The starting design was a 123-residue nanobody against the iron donor protein CyaY. It lay across the target's β-sheet and neighbouring loops, with all three CDRs making contact.

Target sequence: MLRRRLSGSSVSMTNQEYLHLADACLDRVANWLEGLDPEEVDYSTTDGMVSLDFPDGKKFVLNRQSGNSQMWLAAGVRAWHYNWSPESQAWLDDKDQHELYARIAEVVGEKIGRTVTL

Starting nanobody: QWQLVESGGGLVQAGGSLRLSCTASGFTFSLSTMGWYRQTAGNEREWVAFIRMSGRTSYADSVKGRFTISRDNAKNTVYLQMNSLKPEDTAVYYCAATAPIVTPDDTLVDEYWGQGTPVTVSS

Numbering runs sequentially along each chain, without an antibody scheme. CDR2 faced an acidic patch made of target Glu39, Asp42, Asp53 and Asp56. In CDR1, Leu31 rested against target Thr46. CDR3 stretched from target Gly57, Lys58 and Lys59 across Val61 and Asn63 to His81. All structures and outcomes here were computed by a structure prediction model, and real binding may differ.

The first design, S32Y, was predicted to weaken binding greatly. Ser32 in CDR1 only grazed target Lys59, and with tyrosine there the nanobody could not be placed reliably. There may be no room for a large ring, even though the serine made little contact.

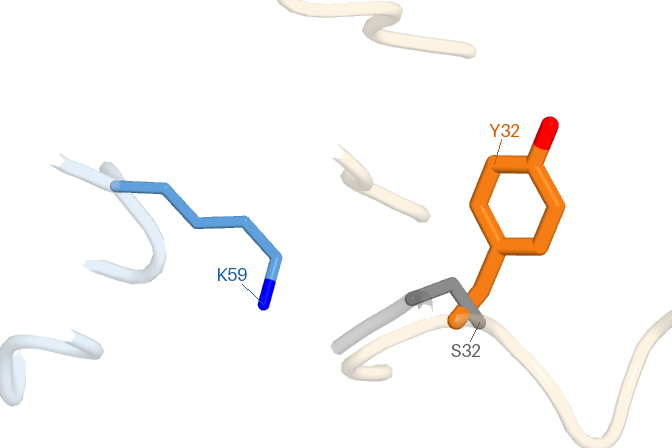
S32Y beside target Lys59, with the old side chain in gray, the new one in orange and target residues in blue. Only one of the repeated predictions is pictured each time, with dashes for its possible hydrogen bonds; some don't hold up in repeat predictions, and the text doesn't count them.

R52Y came out ahead in the prediction and became the working design. In CDR2, Arg52 had hydrogen bonded to the backbone of target Pro38 and leaned on Asp53, and tyrosine kept only the Asp53 contact. Binder Ser54 gained a backbone hydrogen bond to target Ser44, while binder Met53 lost its backbone bond to Asp53 and binder Thr98 drew away from Lys59. Giving up a positive charge beside an acidic patch might look costly, but the ring perhaps let the loop settle better against the sheet.

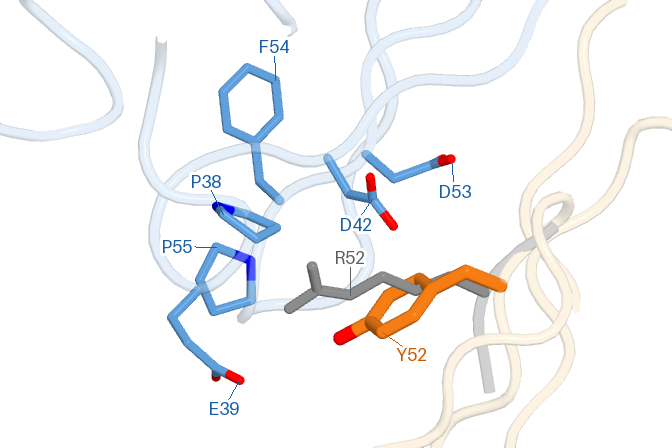
R52Y with target Pro38, Glu39, Asp42 and Asp53.

For M53E, the predicted effect was strongly negative. Met53 in CDR2 had rested on target Ser44, and the glutamate variant gave no dependable complex. A likely reason is that it replaced neutral packing with a negative charge close to target Asp53.

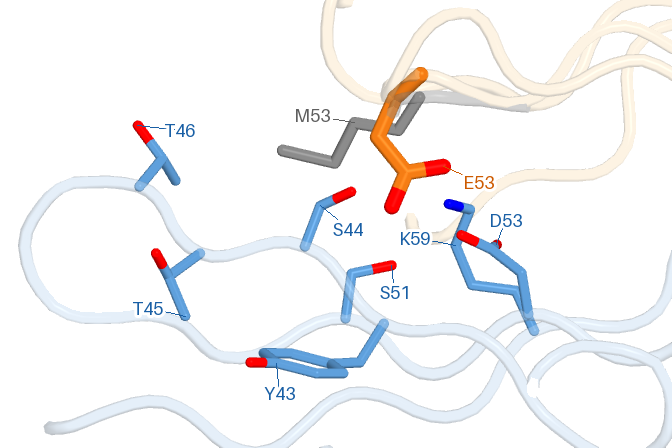
M53E overlaid on the working design's pose, near target Ser44, Ser51 and Asp53.

F50L/T107Y fell far behind in the prediction. Phe50 in CDR2 had covered target Asp56 and Gly57, while Thr107 in CDR3 sat against target Val61 and hydrogen bonded to Asn63. The variant had no trustworthy pose. Leucine lacks the flat face that suits an exposed glycine backbone, and tyrosine may be too long for the threonine's site, so either change could be responsible.

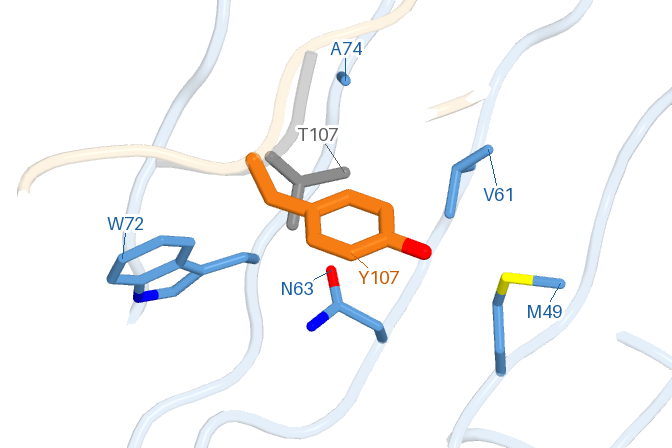
T107Y among target Val61, Asn63, Trp72 and Ala74.

With M53G/S54T, predicted binding was sharply reduced. Glycine at CDR2 position 53 lost the methionine's contact with target Ser44. Next door, Thr54 kept the serine's hydrogen bond to target Asp42 but lost the backbone bond to Ser44. Binder Thr98 regained its contact with target Lys59, which apparently could not make up for losing both links to Ser44.

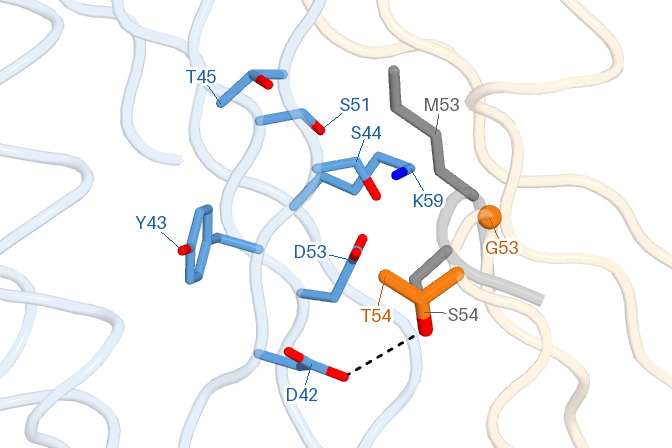
M53G/S54T with target Asp42, Ser44 and Asp53.

F50W/S54G also had a large negative predicted effect. Binder Phe50 had lain on the target's Asp56–Gly57 loop and binder Ser54 had bonded to Asp42 and Ser44, but no reliable arrangement emerged after the changes. Tryptophan may have crowded that loop, and glycine removed a hydroxyl while making CDR2 more flexible. The two effects cannot be separated here.

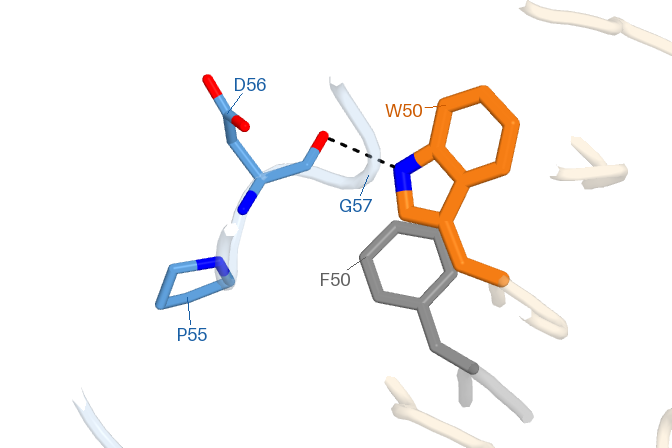
F50W beside target Pro55, Asp56 and Gly57.

T98M was predicted to weaken binding considerably. Thr98 in CDR3 had hydrogen bonded to the backbone of target Gly57. Methionine lay against Gly57 and Lys58 without that bond, and binder Pro100 lost contact with target Met49. This single change suggests that a short polar side chain suits the spot better than a longer hydrophobic one.

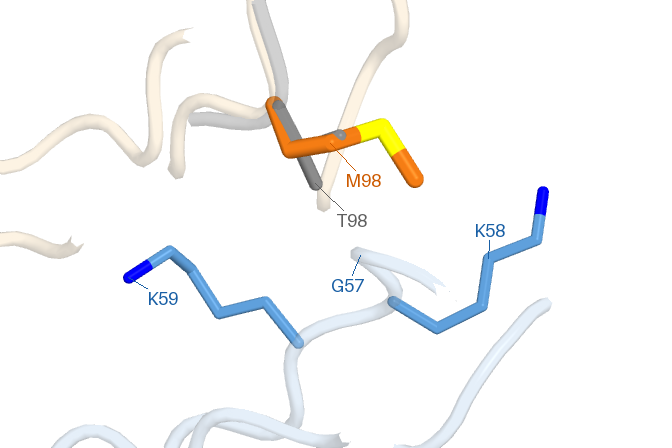
T98M with target Gly57, Lys58 and Lys59.

Y52R/M53S came out behind in the prediction. Arg52 recovered its bond to the backbone of target Pro38, and Ser53 replaced methionine packing with hydrogen bonds to target Ser44 and Asp53. Binder Val102 also reached target Asn63. However, binder Thr33 lost a hydrogen bond to Asp53, Ser54 lost its backbone bond to Ser44, and Arg56 stopped packing against Asp42. The new bonds seem to have come at the expense of the surrounding network.

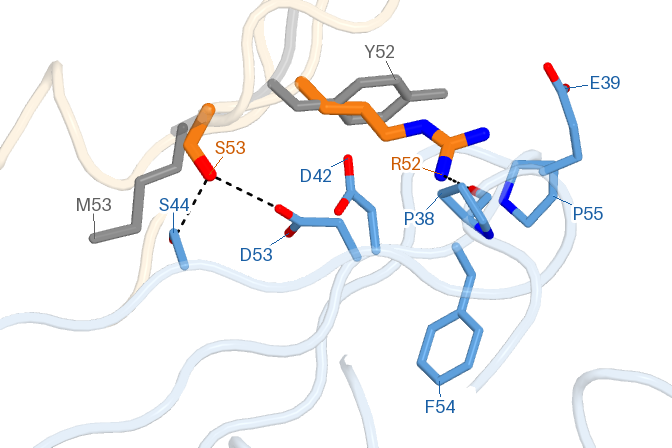
Y52R/M53S with target Pro38, Asp42, Ser44 and Asp53.

Predicted binding dropped steeply with S32G/T103G. Ser32 in CDR1 had only brushed target Lys59, and Thr103 in CDR3 had only brushed target Gln65 and Trp72, yet the variant could not be positioned with confidence. Such light contacts do not explain the result, although two new glycines may have loosened the loops.

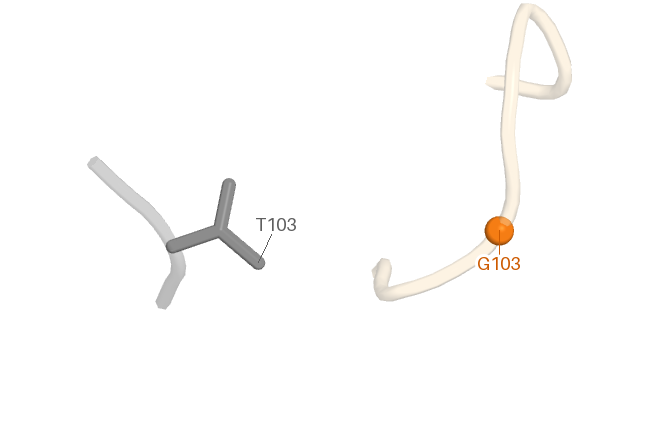
T103G overlaid on the working design's pose, with no target residue close enough to draw.

R56H had a strongly negative predicted effect. Arg56 in CDR2 had lain against target Pro38 and formed salt bridges with Glu39 and Asp42, and the histidine variant yielded no convincing complex. Histidine is shorter and mostly uncharged at neutral pH, so it probably supplied neither the reach nor the charge these carboxylates favor.

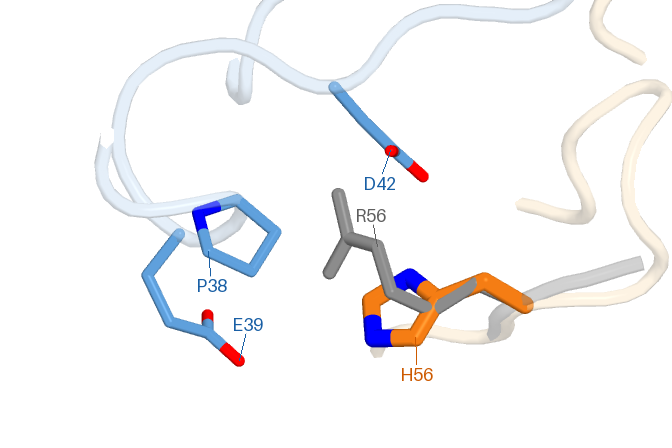
R56H overlaid on the working design's pose, near target Pro38, Glu39 and Asp42.

L31F/Y52E ended up far behind the working design in the prediction. Leu31 in CDR1 had touched target Thr46 and made a backbone hydrogen bond to Lys59, while Tyr52 in CDR2 rested on target Asp53. The new pose was too uncertain to read. Repulsion between glutamate and Asp53 is a plausible cause, though the bulkier phenylalanine may have contributed.

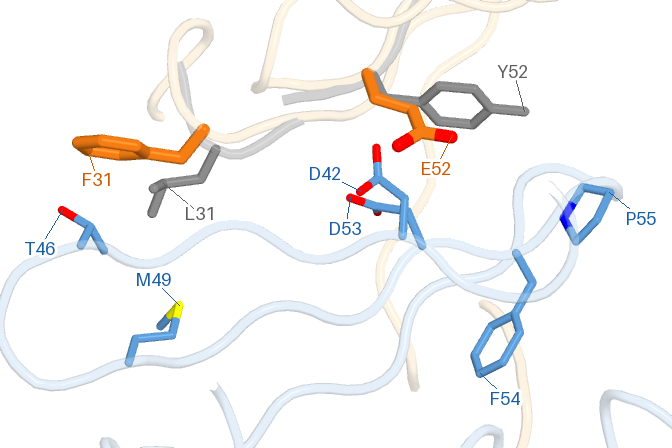
L31F/Y52E overlaid on the working design's pose, near target Thr46, Met49 and Asp53.

T98H/P100W was predicted to weaken binding by a wide margin. Both CDR3 positions actually added contacts. His98 kept the bond to the target's Gly57 backbone and lay along Gly57, Lys58 and Lys59, while Trp100 added target Val61 to the proline's Met49 and Lys59. Binder Met53 reached Met49 too. But in CDR1, Leu31 lost its hold on target Thr46 and Lys59, and Thr33 lost its bond to Asp53. The extra bulk may have propped CDR1 away from the sheet.

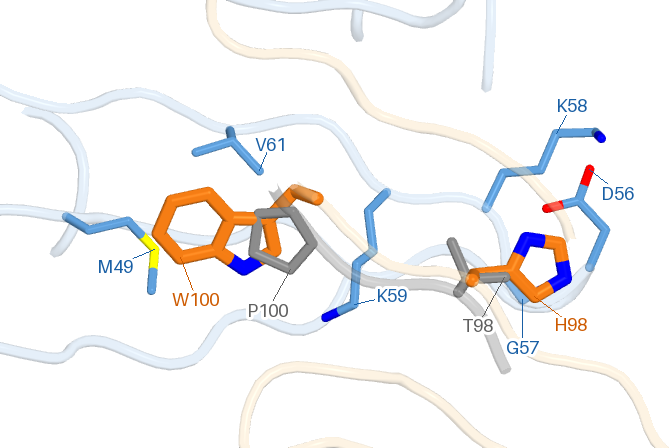
T98H/P100W with target Met49, Gly57, Lys58, Lys59 and Val61.

D105N/D106Y improved predicted binding, and this became the working design, with Tyr52 retained. In CDR3, Asp105 had skimmed target Trp72 and His81, and Asp106 had hydrogen bonded to His81. Their replacements only brushed Trp72. Elsewhere, binder Val102 gained contact with target Asn63 and binder Pro100 lost Met49. These contacts offer no clear explanation, but removing two negative charges may help against a target that is acidic overall.

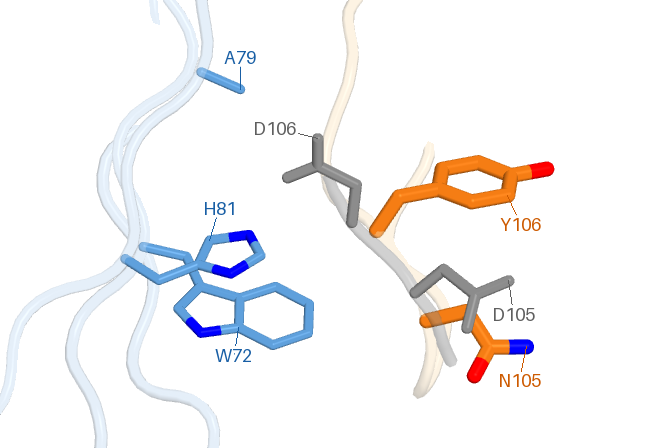
D105N/D106Y with target Trp72, Ala79 and His81.

With F50L/P100L, the predicted effect was large and negative. Binder Phe50 had covered target Asp56 and Gly57, and binder Pro100 had rested on Lys59. No reliable pose remained, as with the earlier design containing F50L. That casts suspicion on losing the ring, but the change was never made alone, and removing proline could also have relaxed CDR3.

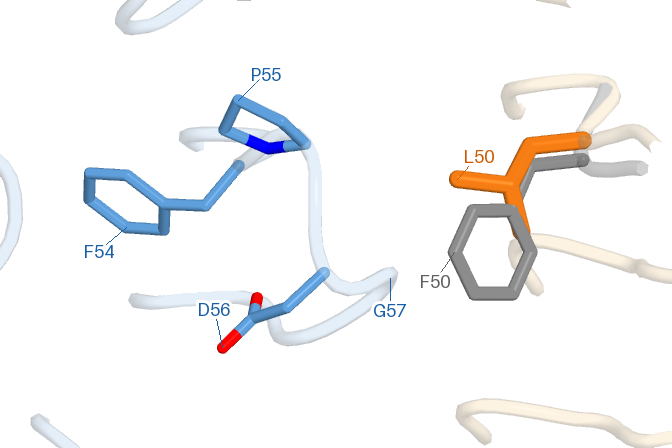
F50L beside target Phe54, Pro55, Asp56 and Gly57.

Y106E/L108R was predicted to strengthen binding, and both changes were carried into the working design. These CDR3 positions stayed peripheral, with 106 just reaching target Trp72 and 108 just reaching target Ala74, before and after. Between them, binder Thr107 gained packing against Trp72, so the pair may have helped by adjusting the loop. The glutamate and arginine left the net charge unchanged, and neither can be credited alone.

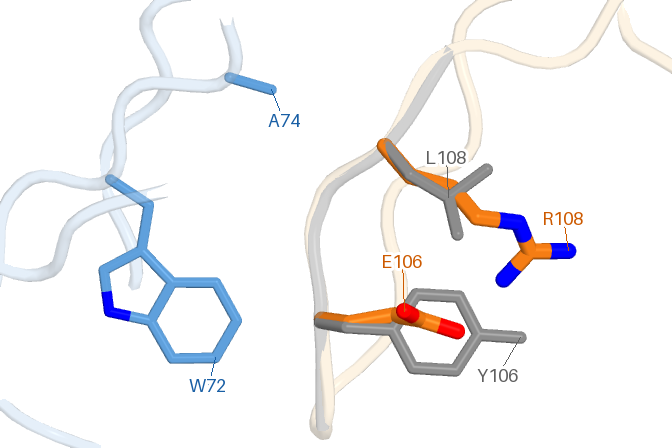
Y106E/L108R with target Trp72 and Ala74.

P100L/P104L reduced predicted binding. In CDR3, Leu100 reached target Met49 and Val61 as well as the proline's Lys59, while position 104 remained at the fringe of target Gln65 and Trp72. Meanwhile binder Leu31 lost its contact with Thr46, and binder Thr107 lost Trp72. As with tryptophan, a larger residue at 100 came with local gains and losses elsewhere. The prolines may help hold a loop shape that lets the other contacts form.

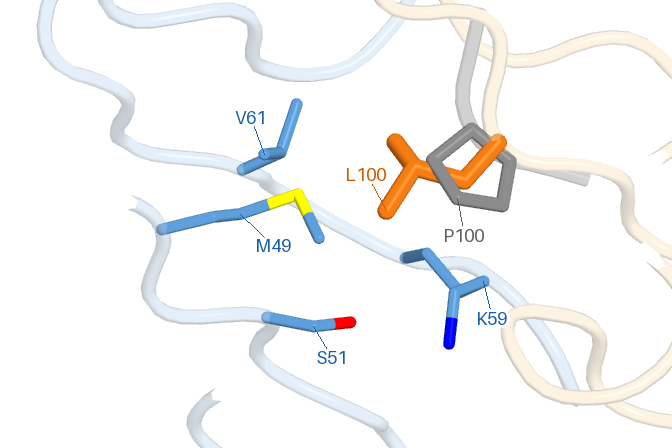
P100L with target Met49, Ser51, Lys59 and Val61.

Y52G/R108Q came out far behind in the prediction. Glycine in CDR2 gave up nearly all of the tyrosine's contact with target Asp53, while Gln108 in CDR3, like arginine, hardly reached target Ala74. Binder Met53 regained its backbone bond to Asp53 and binder Pro100 regained Met49, without rescuing the design. Loss of the ring seems the likelier cause, though the lost positive charge may also have mattered.

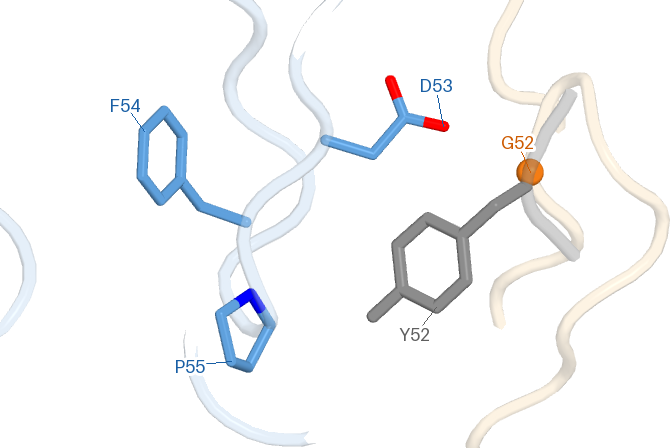
Y52G beside target Asp53, Phe54 and Pro55.

The best design overall was therefore R52Y/D105N/D106E/L108R relative to the start. Its predicted binding was greatly improved, and its interface was modelled with confidence.

Final nanobody: QWQLVESGGGLVQAGGSLRLSCTASGFTFSLSTMGWYRQTAGNEREWVAFIYMSGRTSYADSVKGRFTISRDNAKNTVYLQMNSLKPEDTAVYYCAATAPIVTPNETRVDEYWGQGTPVTVSS

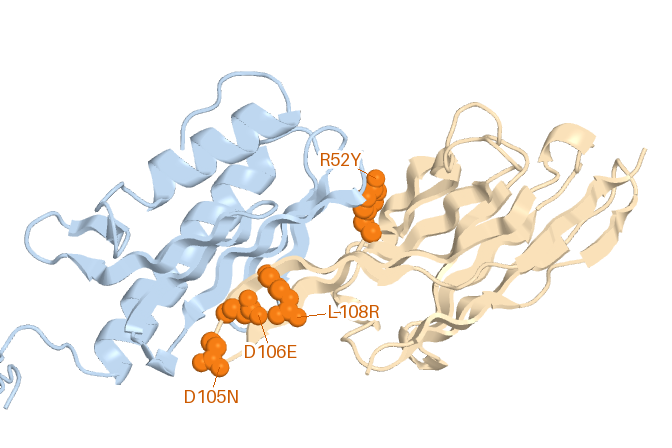
The whole final complex, with CyaY in pale blue, the nanobody in pale orange and the side chains that differ from the start as orange spheres.

Taken together, the predictions favor a binder that keeps all three CDRs seated on CyaY at once. In CDR2, that means a long, positive Arg56 at target Asp42, a small, polar Ser54 bonding to Asp42 and Ser44, and a neutral Met53 resting on Ser44. Two binder rings complete that patch, Tyr52 on target Asp53 and Phe50 on Asp56 and Gly57. In CDR1, the favored residues are an aliphatic Leu31 against target Thr46 and Met49, serine at 32, and Thr33 bonding to target Asp53.

In CDR3, the predictions favor compact side chains at the core: Thr98 bonding to the target's Gly57 backbone, Pro100 and Val109 against Lys59, Val102 against Asn63, and Thr107 among Val61, Asn63 and Trp72. Binder Thr103 adds a backbone bond to target Gln65, and binder Glu111 pairs with target Lys58. The lightly engaged binder positions 105, 106 and 108 have room for variation. The changes to avoid, as far as these often paired designs show, are acidic residues at binder positions 52 and 53, a shorter, uncharged residue at 56, extra bulk at 32, 98 or 100, and new glycines in the binding loops.